# Editing a minibinder against a DUF4350 domain-containing protein

## The starting design

The starting design was a helical minibinder of 93 residues, modelled against a DUF4350 domain-containing protein.

Target sequence: MAGTPARPLVPEKLPVAIRASETVEGLARLYRKADARDRAATALRSTTRTRLAPLVGVPVSQAHAPEALLPALSAHLRGDGQSLHALLFGPPPSDDAALVRLADHLDALEREVRRP

Starting binder sequence: MSKIEEAYEALKNRKFEELKGFSIKQILIALLIVILSEDDIDEAADDYKSQIREQLPYYKSPDEVDKAVEFLELFAENGDEDIEKIFEIVFNR

Folding the sequences together gives this model.
Amino acid sequence: MAGTPARPLVPEKLPVAIRASETVEGLARLYRKADARDRAATALRSTTRTRLAPLVGVPVSQAHAPEALLPALSAHLRGDGQSLHALLFGPPPSDDAALVRLADHLDALEREVRRP
Amino acid sequence: MSKIEEAYEALKNRKFEELKGFSIKQILIALLIVILSEDDIDEAADDYKSQIREQLPYYKSPDEVDKAVEFLELFAENGDEDIEKIFEIVFNR
């Protein structure tokens, strides 16, 4: 037992190894969830752009080009082109709540564009 | 009126009667997000498939229920590997 077999004051391997194992598992789970979230956001954005393009007179082949889609959307909505860029072409959401908000904003945008 | 966030919360809390006011598109998007938040995506997809088959027909047409079941079957089979393909099959049909 020796009092301090695995816990010296200066260098320490075993306590760090135990925590590192738990930290590695936690990081792997976070990475997997973040990757799935990123792919979901990409799918939602890609599908939305494809559905929006014909509604605003953009060929589907150009649906994923910001320089084609965003001016047409801005003209149709008379809206802020900067917020449309962030919504449709922005970075992946940072957490699950951000993914939900992204999905909600994409859905609202499509409904607005489809409004008679 | 209807929002993805509200559909997400309704599904997360298994309040299927609240789905009556949402489109099938909104429900499928909310299902995606709820299932991806789970630790075991395949088990979650199968569980929601069973409950959708039991509960959703009270509030949605047979075609809408079939679409949701198809989405969940593809999701359960593929997990998070082909999310874009699953969306393409379901949303663009």

All structures and effects on binding described here were computed, and none was measured experimentally.

In helix 1 of the binder, Ile4 lay against the target's Ala103, Asp104 and Asp107, while Glu5 and Tyr8 met its Val100. In helix 3, Lys25 formed salt bridges with the target's Asp107 and Glu110, Ile29 touched its Leu44, and Ile33 covered its Leu99 and Val100. The binder's loop residue Asp80 paired with the target's Arg39, and helix 6 ran past the target's Ala43, Leu44 and Thr47.

Each variant was made from, and compared with, the best design so far, called the parent.

## Tyrosine 8 to isoleucine

Changing tyrosine 8 to isoleucine was expected to hurt binding. The tyrosine in helix 1 had rested against the target's Val100, whereas isoleucine made no lasting contact, and the binder's Ile4 lost its backbone hydrogen bond to the target's Asp104. The shorter side chain probably could not span the gap. The parent was kept.

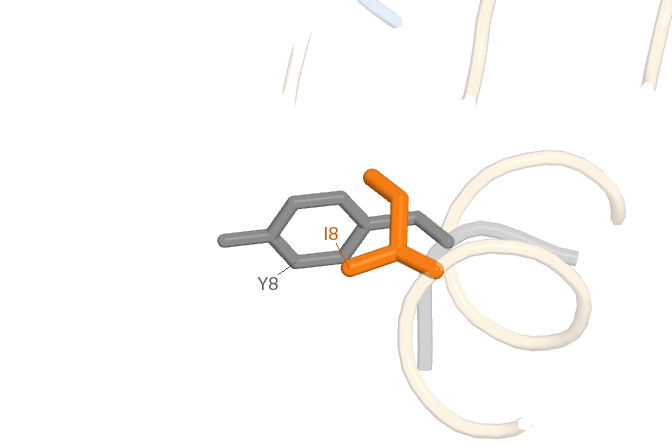
Tyrosine 8 to isoleucine, with the old binder overlaid on the new pose and the old side chain gray and the new orange; target residues, blue in these close-ups, are too distant to appear here. These views use one predicted model apiece and draw its polar contacts as dashes; the text goes by what most predictions agree on, which may be fewer bonds.

## Serine 37 to methionine

Serine 37 to methionine, in helix 3, was expected to make little difference and was not adopted. Both residues made a backbone hydrogen bond to the target's Lys33, and methionine also reached its Asp96. A nonpolar side chain may gain little beside a carboxylate, and contacts elsewhere were both gained and lost.

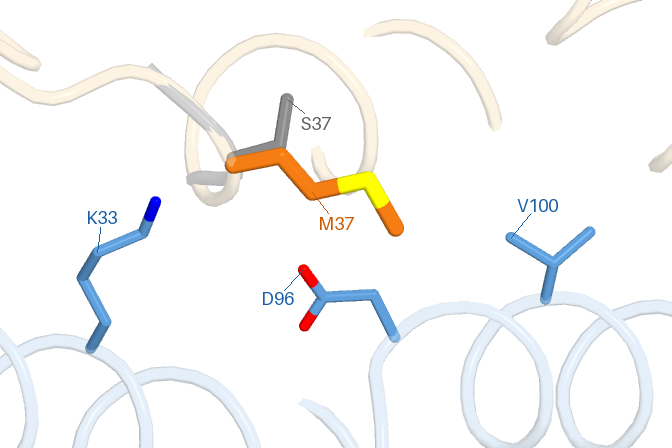
Serine 37 to methionine, with the target's Lys33, Asp96 and Val100.

## Isoleucine 29 to valine

With isoleucine 29 changed to valine, predicted binding stayed about the same. Both side chains reached from helix 3 to the target's Leu44, so isoleucine's extra carbon apparently added little. The starting design remained the parent.

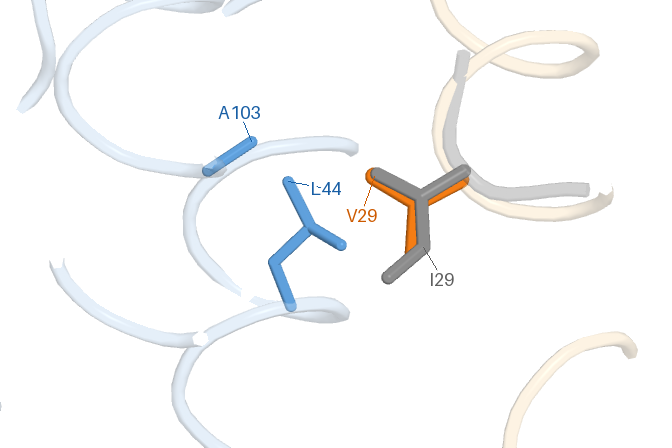
Isoleucine 29 to valine, beside the target's Leu44 and Ala103.

## Aspartate 80 to isoleucine

Changing aspartate 80 to isoleucine was expected to help, and this variant became the parent. The loop gave up its salt bridge and backbone hydrogen bond to the target's Arg39. Isoleucine still lay against that residue and Ala36, however, and also reached Ala40. The binder's Glu84 gained a hydrogen bond to the target's Ser46.

Alanines and the carbon stem of an arginine offer a largely nonpolar surface. Covering it was probably worth more than the ion pair, since charged groups pay a price for shedding water.

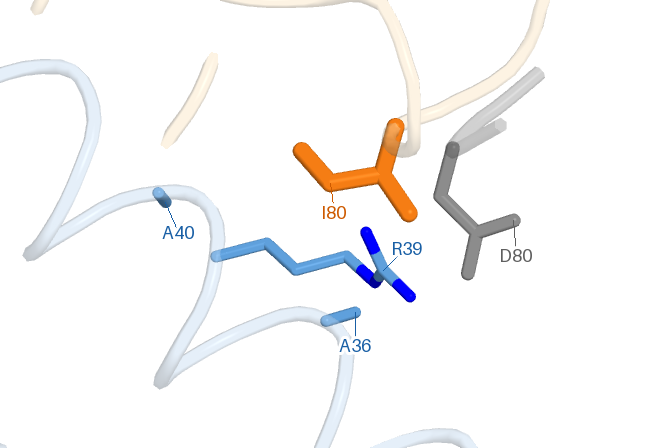
Aspartate 80 to isoleucine, with the target's Ala36, Arg39 and Ala40.

## Isoleucine 33 to valine

Isoleucine 33 to valine was expected to hurt and was dropped. This helix 3 position still touched the target's Leu99 and Val100, but the smaller residue presumably filled the hydrophobic space less well. Elsewhere, the binder's Lys25 came near the target's like-charged Arg51, and the hydrogen bond to the target's Ser46 disappeared.

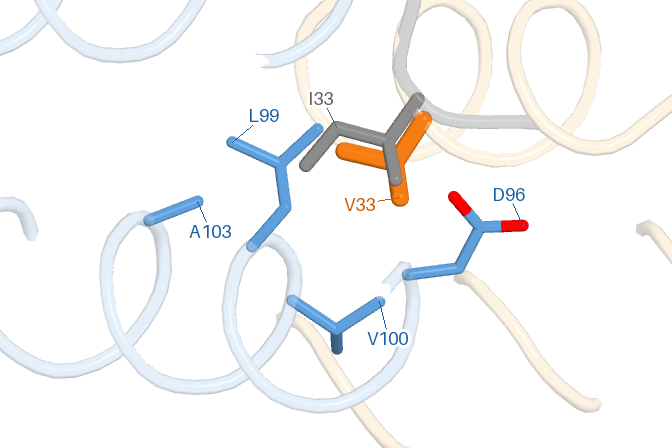
Isoleucine 33 to valine, among the target's Asp96, Leu99, Val100 and Ala103.

## Lysine 3 to arginine, isoleucine 33 to glutamate, isoleucine 83 to arginine

Together, these edits were expected to hurt badly, and the parent stayed. The variant could not be placed reliably on the target, so its contacts were unknown. In the parent, Lys3 had made a backbone hydrogen bond to the target's Asp104, and Ile83 had grazed its Arg39 and Ala43. Putting glutamate where Ile33 had covered the target's Leu99 and Val100 was a plausible cause, because burying a charge is costly, but no edit was isolated.

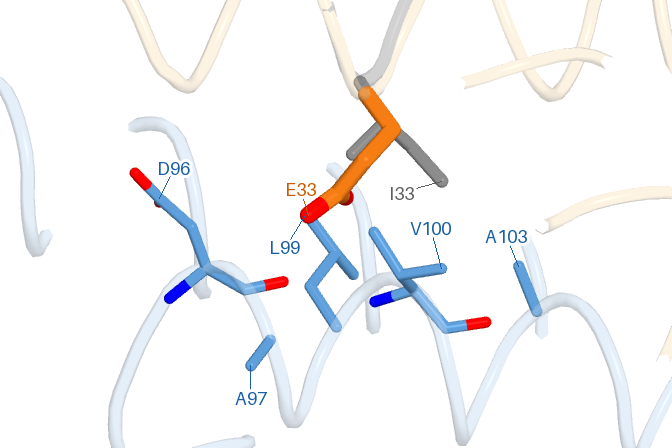
Isoleucine 33 to glutamate, overlaid on the parent's pose near the target's Asp96, Leu99, Val100 and Ala103.

## Serine 2 to histidine, lysine 3 to tryptophan, isoleucine 33 to phenylalanine

This combination was expected to hurt severely and was discarded. His2 lost serine's faint contact with the target's Asp104, and Trp3 only brushed that residue, without the earlier hydrogen bond. Phe33 added the target's Ala103 to its contacts with Leu99 and Val100. Other helix 3 residues, however, lost their interactions with the target's Glu110, Asp107 and Leu44. The added bulk may have shifted the binder, though no single edit could be blamed.

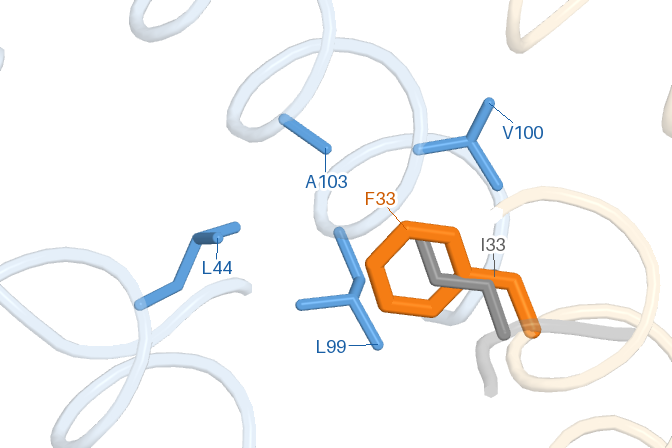
Isoleucine 33 to phenylalanine, with the target's Leu44, Leu99, Val100 and Ala103.

## Isoleucine 80 to glycine

Isoleucine 80 to glycine was expected to hurt greatly, so isoleucine stayed. Where the side chain had covered the target's Ala36, Arg39 and Ala40, glycine merely skimmed Arg39. This supported the inference that nonpolar coverage mattered here, although glycine may also have loosened the loop.

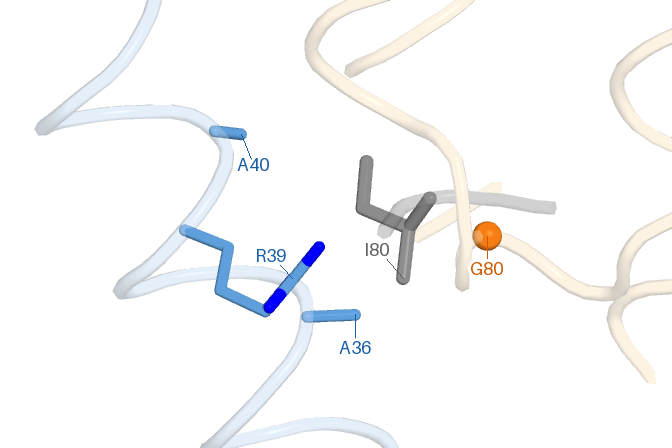
Isoleucine 80 to glycine, facing the target's Ala36, Arg39 and Ala40.

## Tyrosine 8 to lysine, serine 37 to glycine, phenylalanine 87 to tryptophan

A large loss of binding was predicted for these edits, and none was kept. Lys8 left the target's Val100 and only grazed its Asp96, while Gly37 lost the hydrogen bond to its Lys33. In helix 6, Trp87 kept the target's Leu44 and added Ala43. Helix 1 shed further contacts with the target's Val100, Asp104 and Asp107, suggesting that it had loosened, but the edits' shares could not be separated.

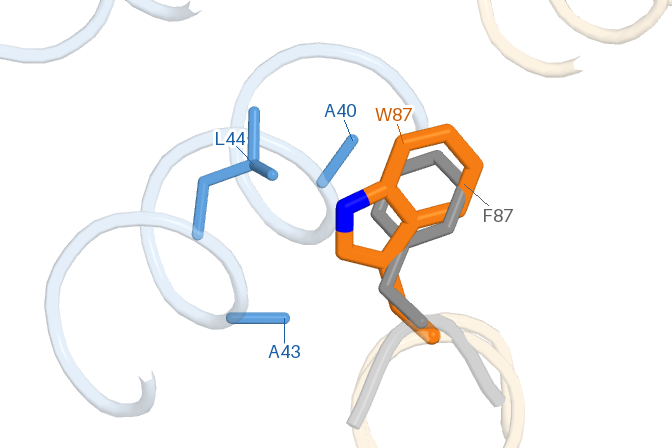
Phenylalanine 87 to tryptophan, with the old binder overlaid on the new pose, near the target's Ala40, Ala43 and Leu44.

## Isoleucine 29 to valine, with Ile80 present

Tried on the Ile80 parent, isoleucine 29 to valine was again expected to be neutral. The contact with the target's Leu44 survived as before, and the parent did not change.

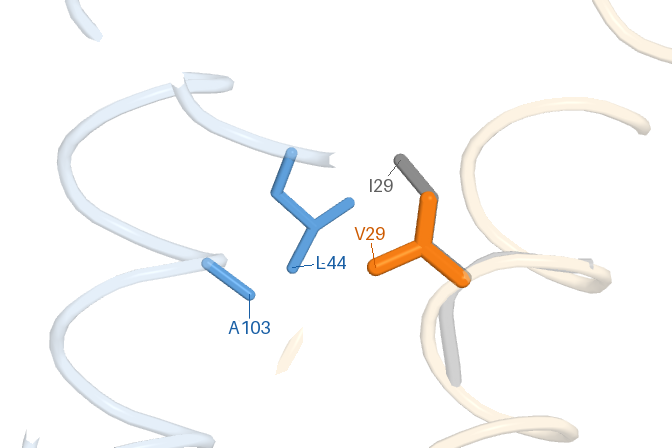
Isoleucine 29 to valine in the Ile80 design, with the target's Leu44 and Ala103.

## Lysine 3 to tryptophan

On its own, lysine 3 to tryptophan was expected to hurt badly and was rejected. No dependable placement on the target emerged. Lysine's hydrogen bond to the target's Asp104 had used the backbone, so the contacts did not explain the loss. A positive, flexible side chain may simply suit this acidic neighbourhood better than a bulky ring. This edit might also have been enough to spoil the earlier combination containing it.

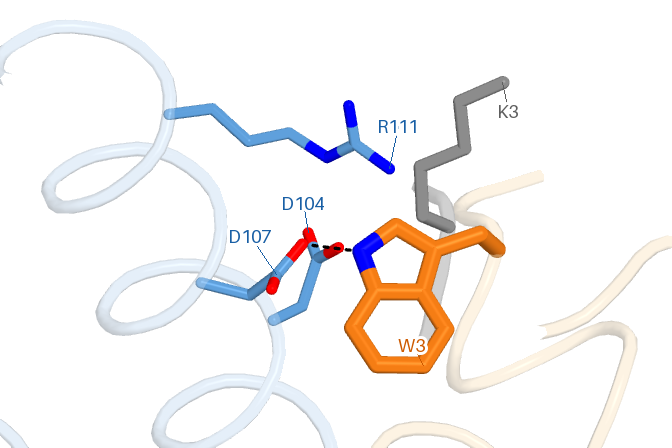
Lysine 3 to tryptophan, with the target's Asp104, Asp107 and Arg111.

## Isoleucine 29 to valine, serine 50 to aspartate, phenylalanine 91 to leucine

As a group, these edits were expected to help, and all were carried into the new parent. Val29 kept the contact with the target's Leu44. Position 50, in helix 4, had no persistent target contact before or after. In helix 6, Phe91 had none in this parent, and Leu91 only brushed the target's Arg51.

The contacts did not explain the gain. Valine alone had been neutral, which pointed to the other edits or to the combination.

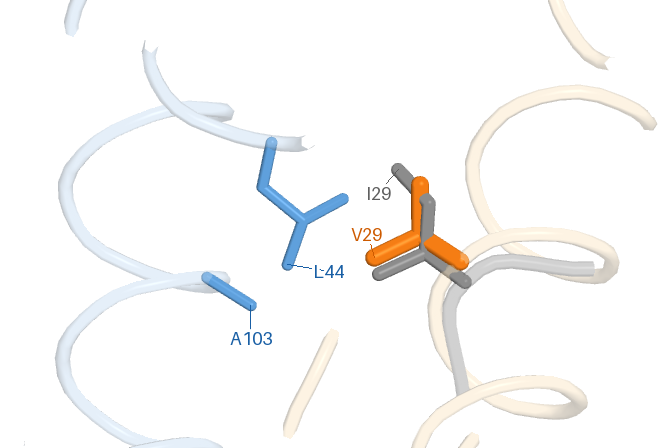
Isoleucine 29 to valine within the combined variant, beside the target's Leu44 and Ala103.

## Glutamate 38 to methionine

Glutamate 38 to methionine left predicted binding essentially unchanged, and glutamate was retained. Either loop residue held the target's Lys33 by a backbone hydrogen bond, which need not depend on the side chain.

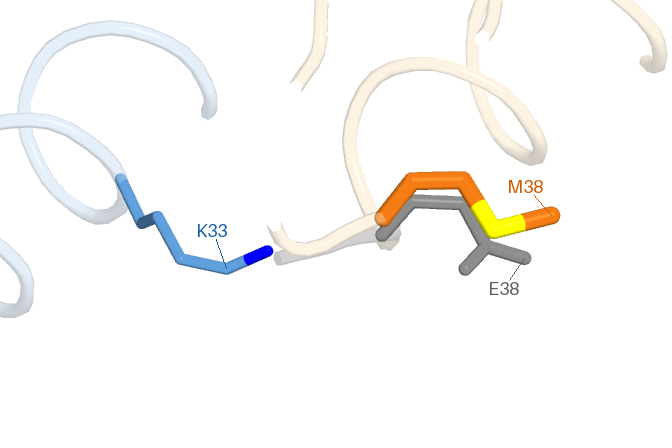
Glutamate 38 to methionine, next to the target's Lys33.

## Glutamate 5 to aspartate

Little effect was expected from changing glutamate 5 to aspartate, so the parent stood. The shorter side chain kept both the negative charge and the helix 1 contact with the target's Val100.

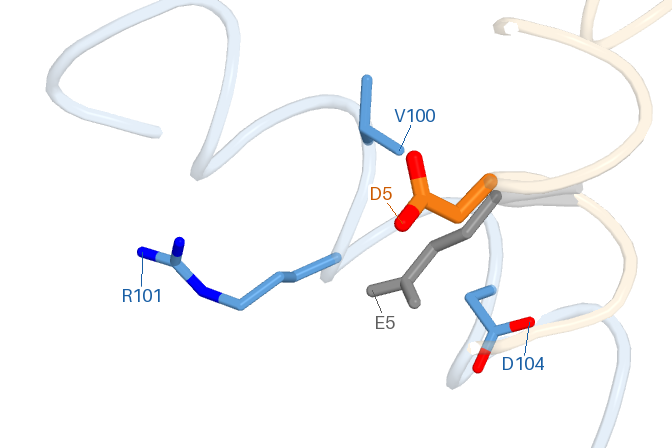
Glutamate 5 to aspartate, with the target's Val100, Arg101 and Asp104.

## Valine 29 to phenylalanine

Changing valine 29 to phenylalanine was expected to help, making this variant the parent. The ring kept the target's Leu44 and extended to its Thr47. The binder's Lys25, Leu32 and Phe87 gained contacts with the target's Arg51, Ala40 and Ala43, respectively, although Glu84 let go of the target's Ser46.

Phenylalanine probably filled space that both valine and isoleucine had left open. A position that tolerates shrinking can still reward a larger residue.

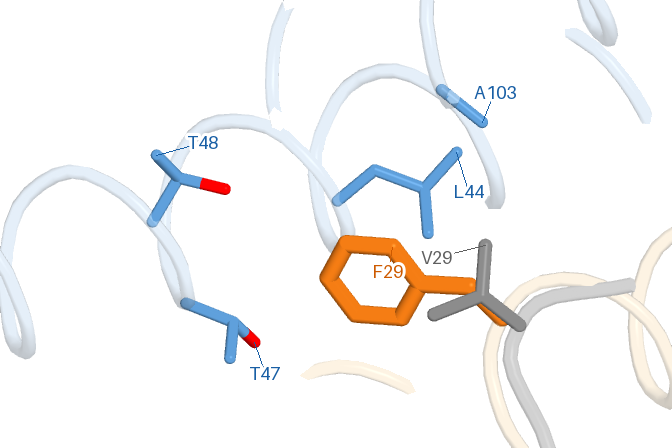
Valine 29 to phenylalanine, among the target's Leu44, Thr47, Thr48 and Ala103.

## Lysine 25 to glutamate

Lysine 25 to glutamate was expected to hurt and was not kept. Reversing this helix 3 charge traded salt bridges with the target's Asp107 and Glu110 for pairing with its Arg51. The binder's Tyr8 also lost the target's Val100. The nearby acids probably outweighed the arginine, favoring a positive side chain.

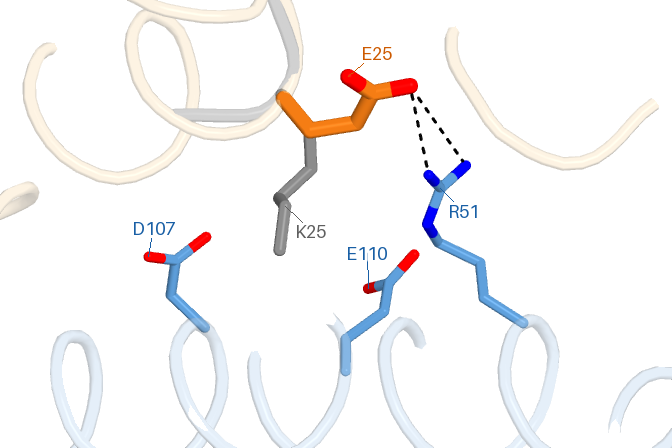
Lysine 25 to glutamate, with the target's Arg51, Asp107 and Glu110.

## Phenylalanine 29 to lysine, glutamate 38 to lysine, glutamate 81 to arginine

These edits together were expected to hurt greatly, leaving the parent in place. Lys29 still touched the target's Leu44 and paired with its Asp107, but lost Thr47, while the binder's Lys25 lost its salt bridges. Lys38 gave up the hydrogen bond to the target's Lys33, and Arg81 lay against the target's Arg39, which glutamate had only grazed. Lost hydrophobic filling and repulsion between positive charges could both have contributed.

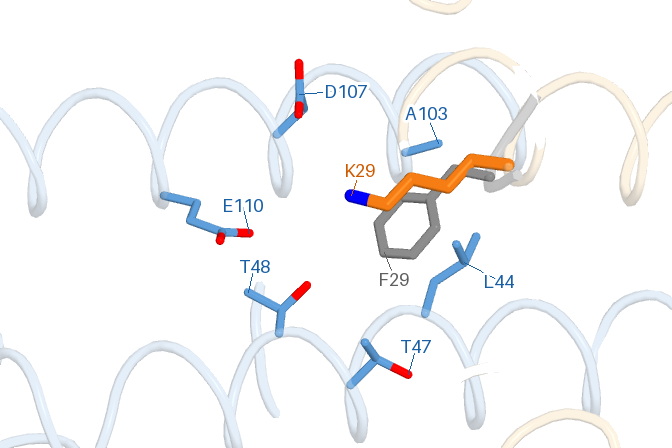
Phenylalanine 29 to lysine, with the target's Leu44, Thr47, Asp107 and Glu110.

## Lysine 25 to methionine, isoleucine 83 to methionine, asparagine 92 to tyrosine

This set was expected to hurt substantially and was abandoned. Met25 stayed against the target's Arg51 but could not form salt bridges with its Asp107 and Glu110. Met83 made weaker contact with the target's Ala43, while Tyr92 added the target's Thr50 to its Arg51 contact. The binder's Tyr8 and Phe29 also lost contacts. Removing the charge at position 25 was a plausible contributor, given the glutamate result, but was not tested alone.

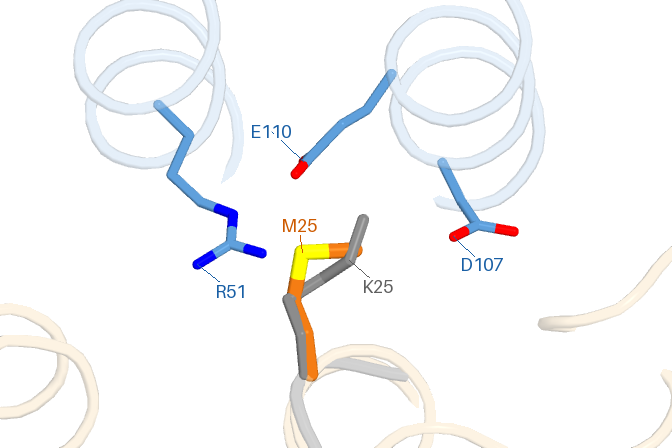
Lysine 25 to methionine, near the target's Arg51, Asp107 and Glu110.

## Isoleucine 80 to valine

Isoleucine 80 to valine was expected to neither help nor hurt, and the parent was kept. Valine retained the target's Ala36 but lost its Arg39, which the binder's Glu81 took up. The binder's Ile83 also reached the target's Ala40. A smaller branched hydrophobe seemed sufficient, perhaps because its neighbours compensated.

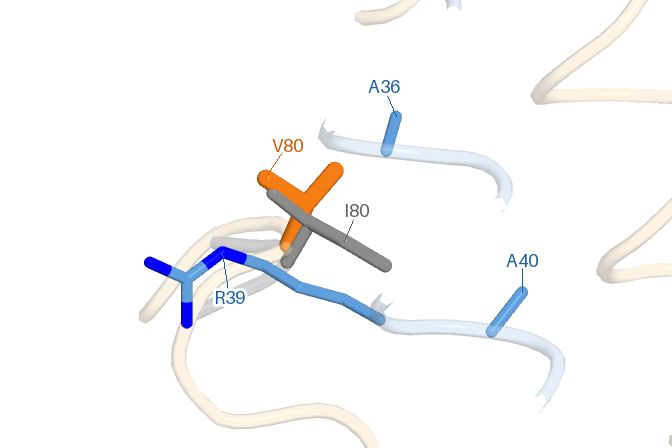
Isoleucine 80 to valine, with the target's Ala36, Arg39 and Ala40.

## The final design

The best design carried isoleucine 29 to phenylalanine (by way of valine), serine 50 to aspartate, aspartate 80 to isoleucine and phenylalanine 91 to leucine. It was predicted to bind far better than the starting design, with a confidently modelled interface.

Final binder sequence: MSKIEEAYEALKNRKFEELKGFSIKQILFALLIVILSEDDIDEAADDYKDQIREQLPYYKSPDEVDKAVEFLELFAENGIEDIEKIFEIVLNR

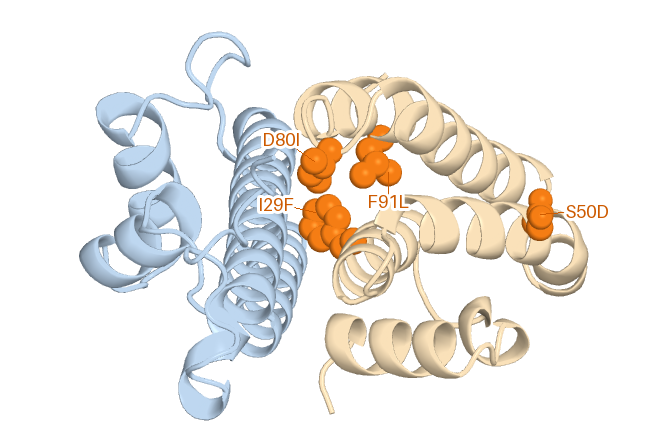
The final complex, with the target pale blue, the binder pale orange and side chains that differ from the start as orange spheres.

## What this target wants from a binder

The predictions favored well-fitted hydrophobic side chains at the core of the interface. That meant phenylalanine at binder position 29 against the target's Leu44 and Thr47, isoleucine at 33 against its Leu99 and Val100, and isoleucine or valine at 80 against its Ala36. Tyrosine at 8 was preferred to isoleucine for reaching the target's Val100.

Near the target's acidic residues, the predictions favored lysine, both at binder position 25, facing Asp107 and Glu110, and at position 3, beside Asp104. Binder positions 5, 37 and 38 tolerated the single edits tried. Asp50 and Leu91 came with a gain, but their separate contributions remained unknown.

The changes to avoid were shrinking binder position 33, removing the side chain at 80, reversing the charge at 25 and placing tryptophan at 3. Charges at binder positions 29 and 33 also looked unfavorable, though they were tried only alongside other edits.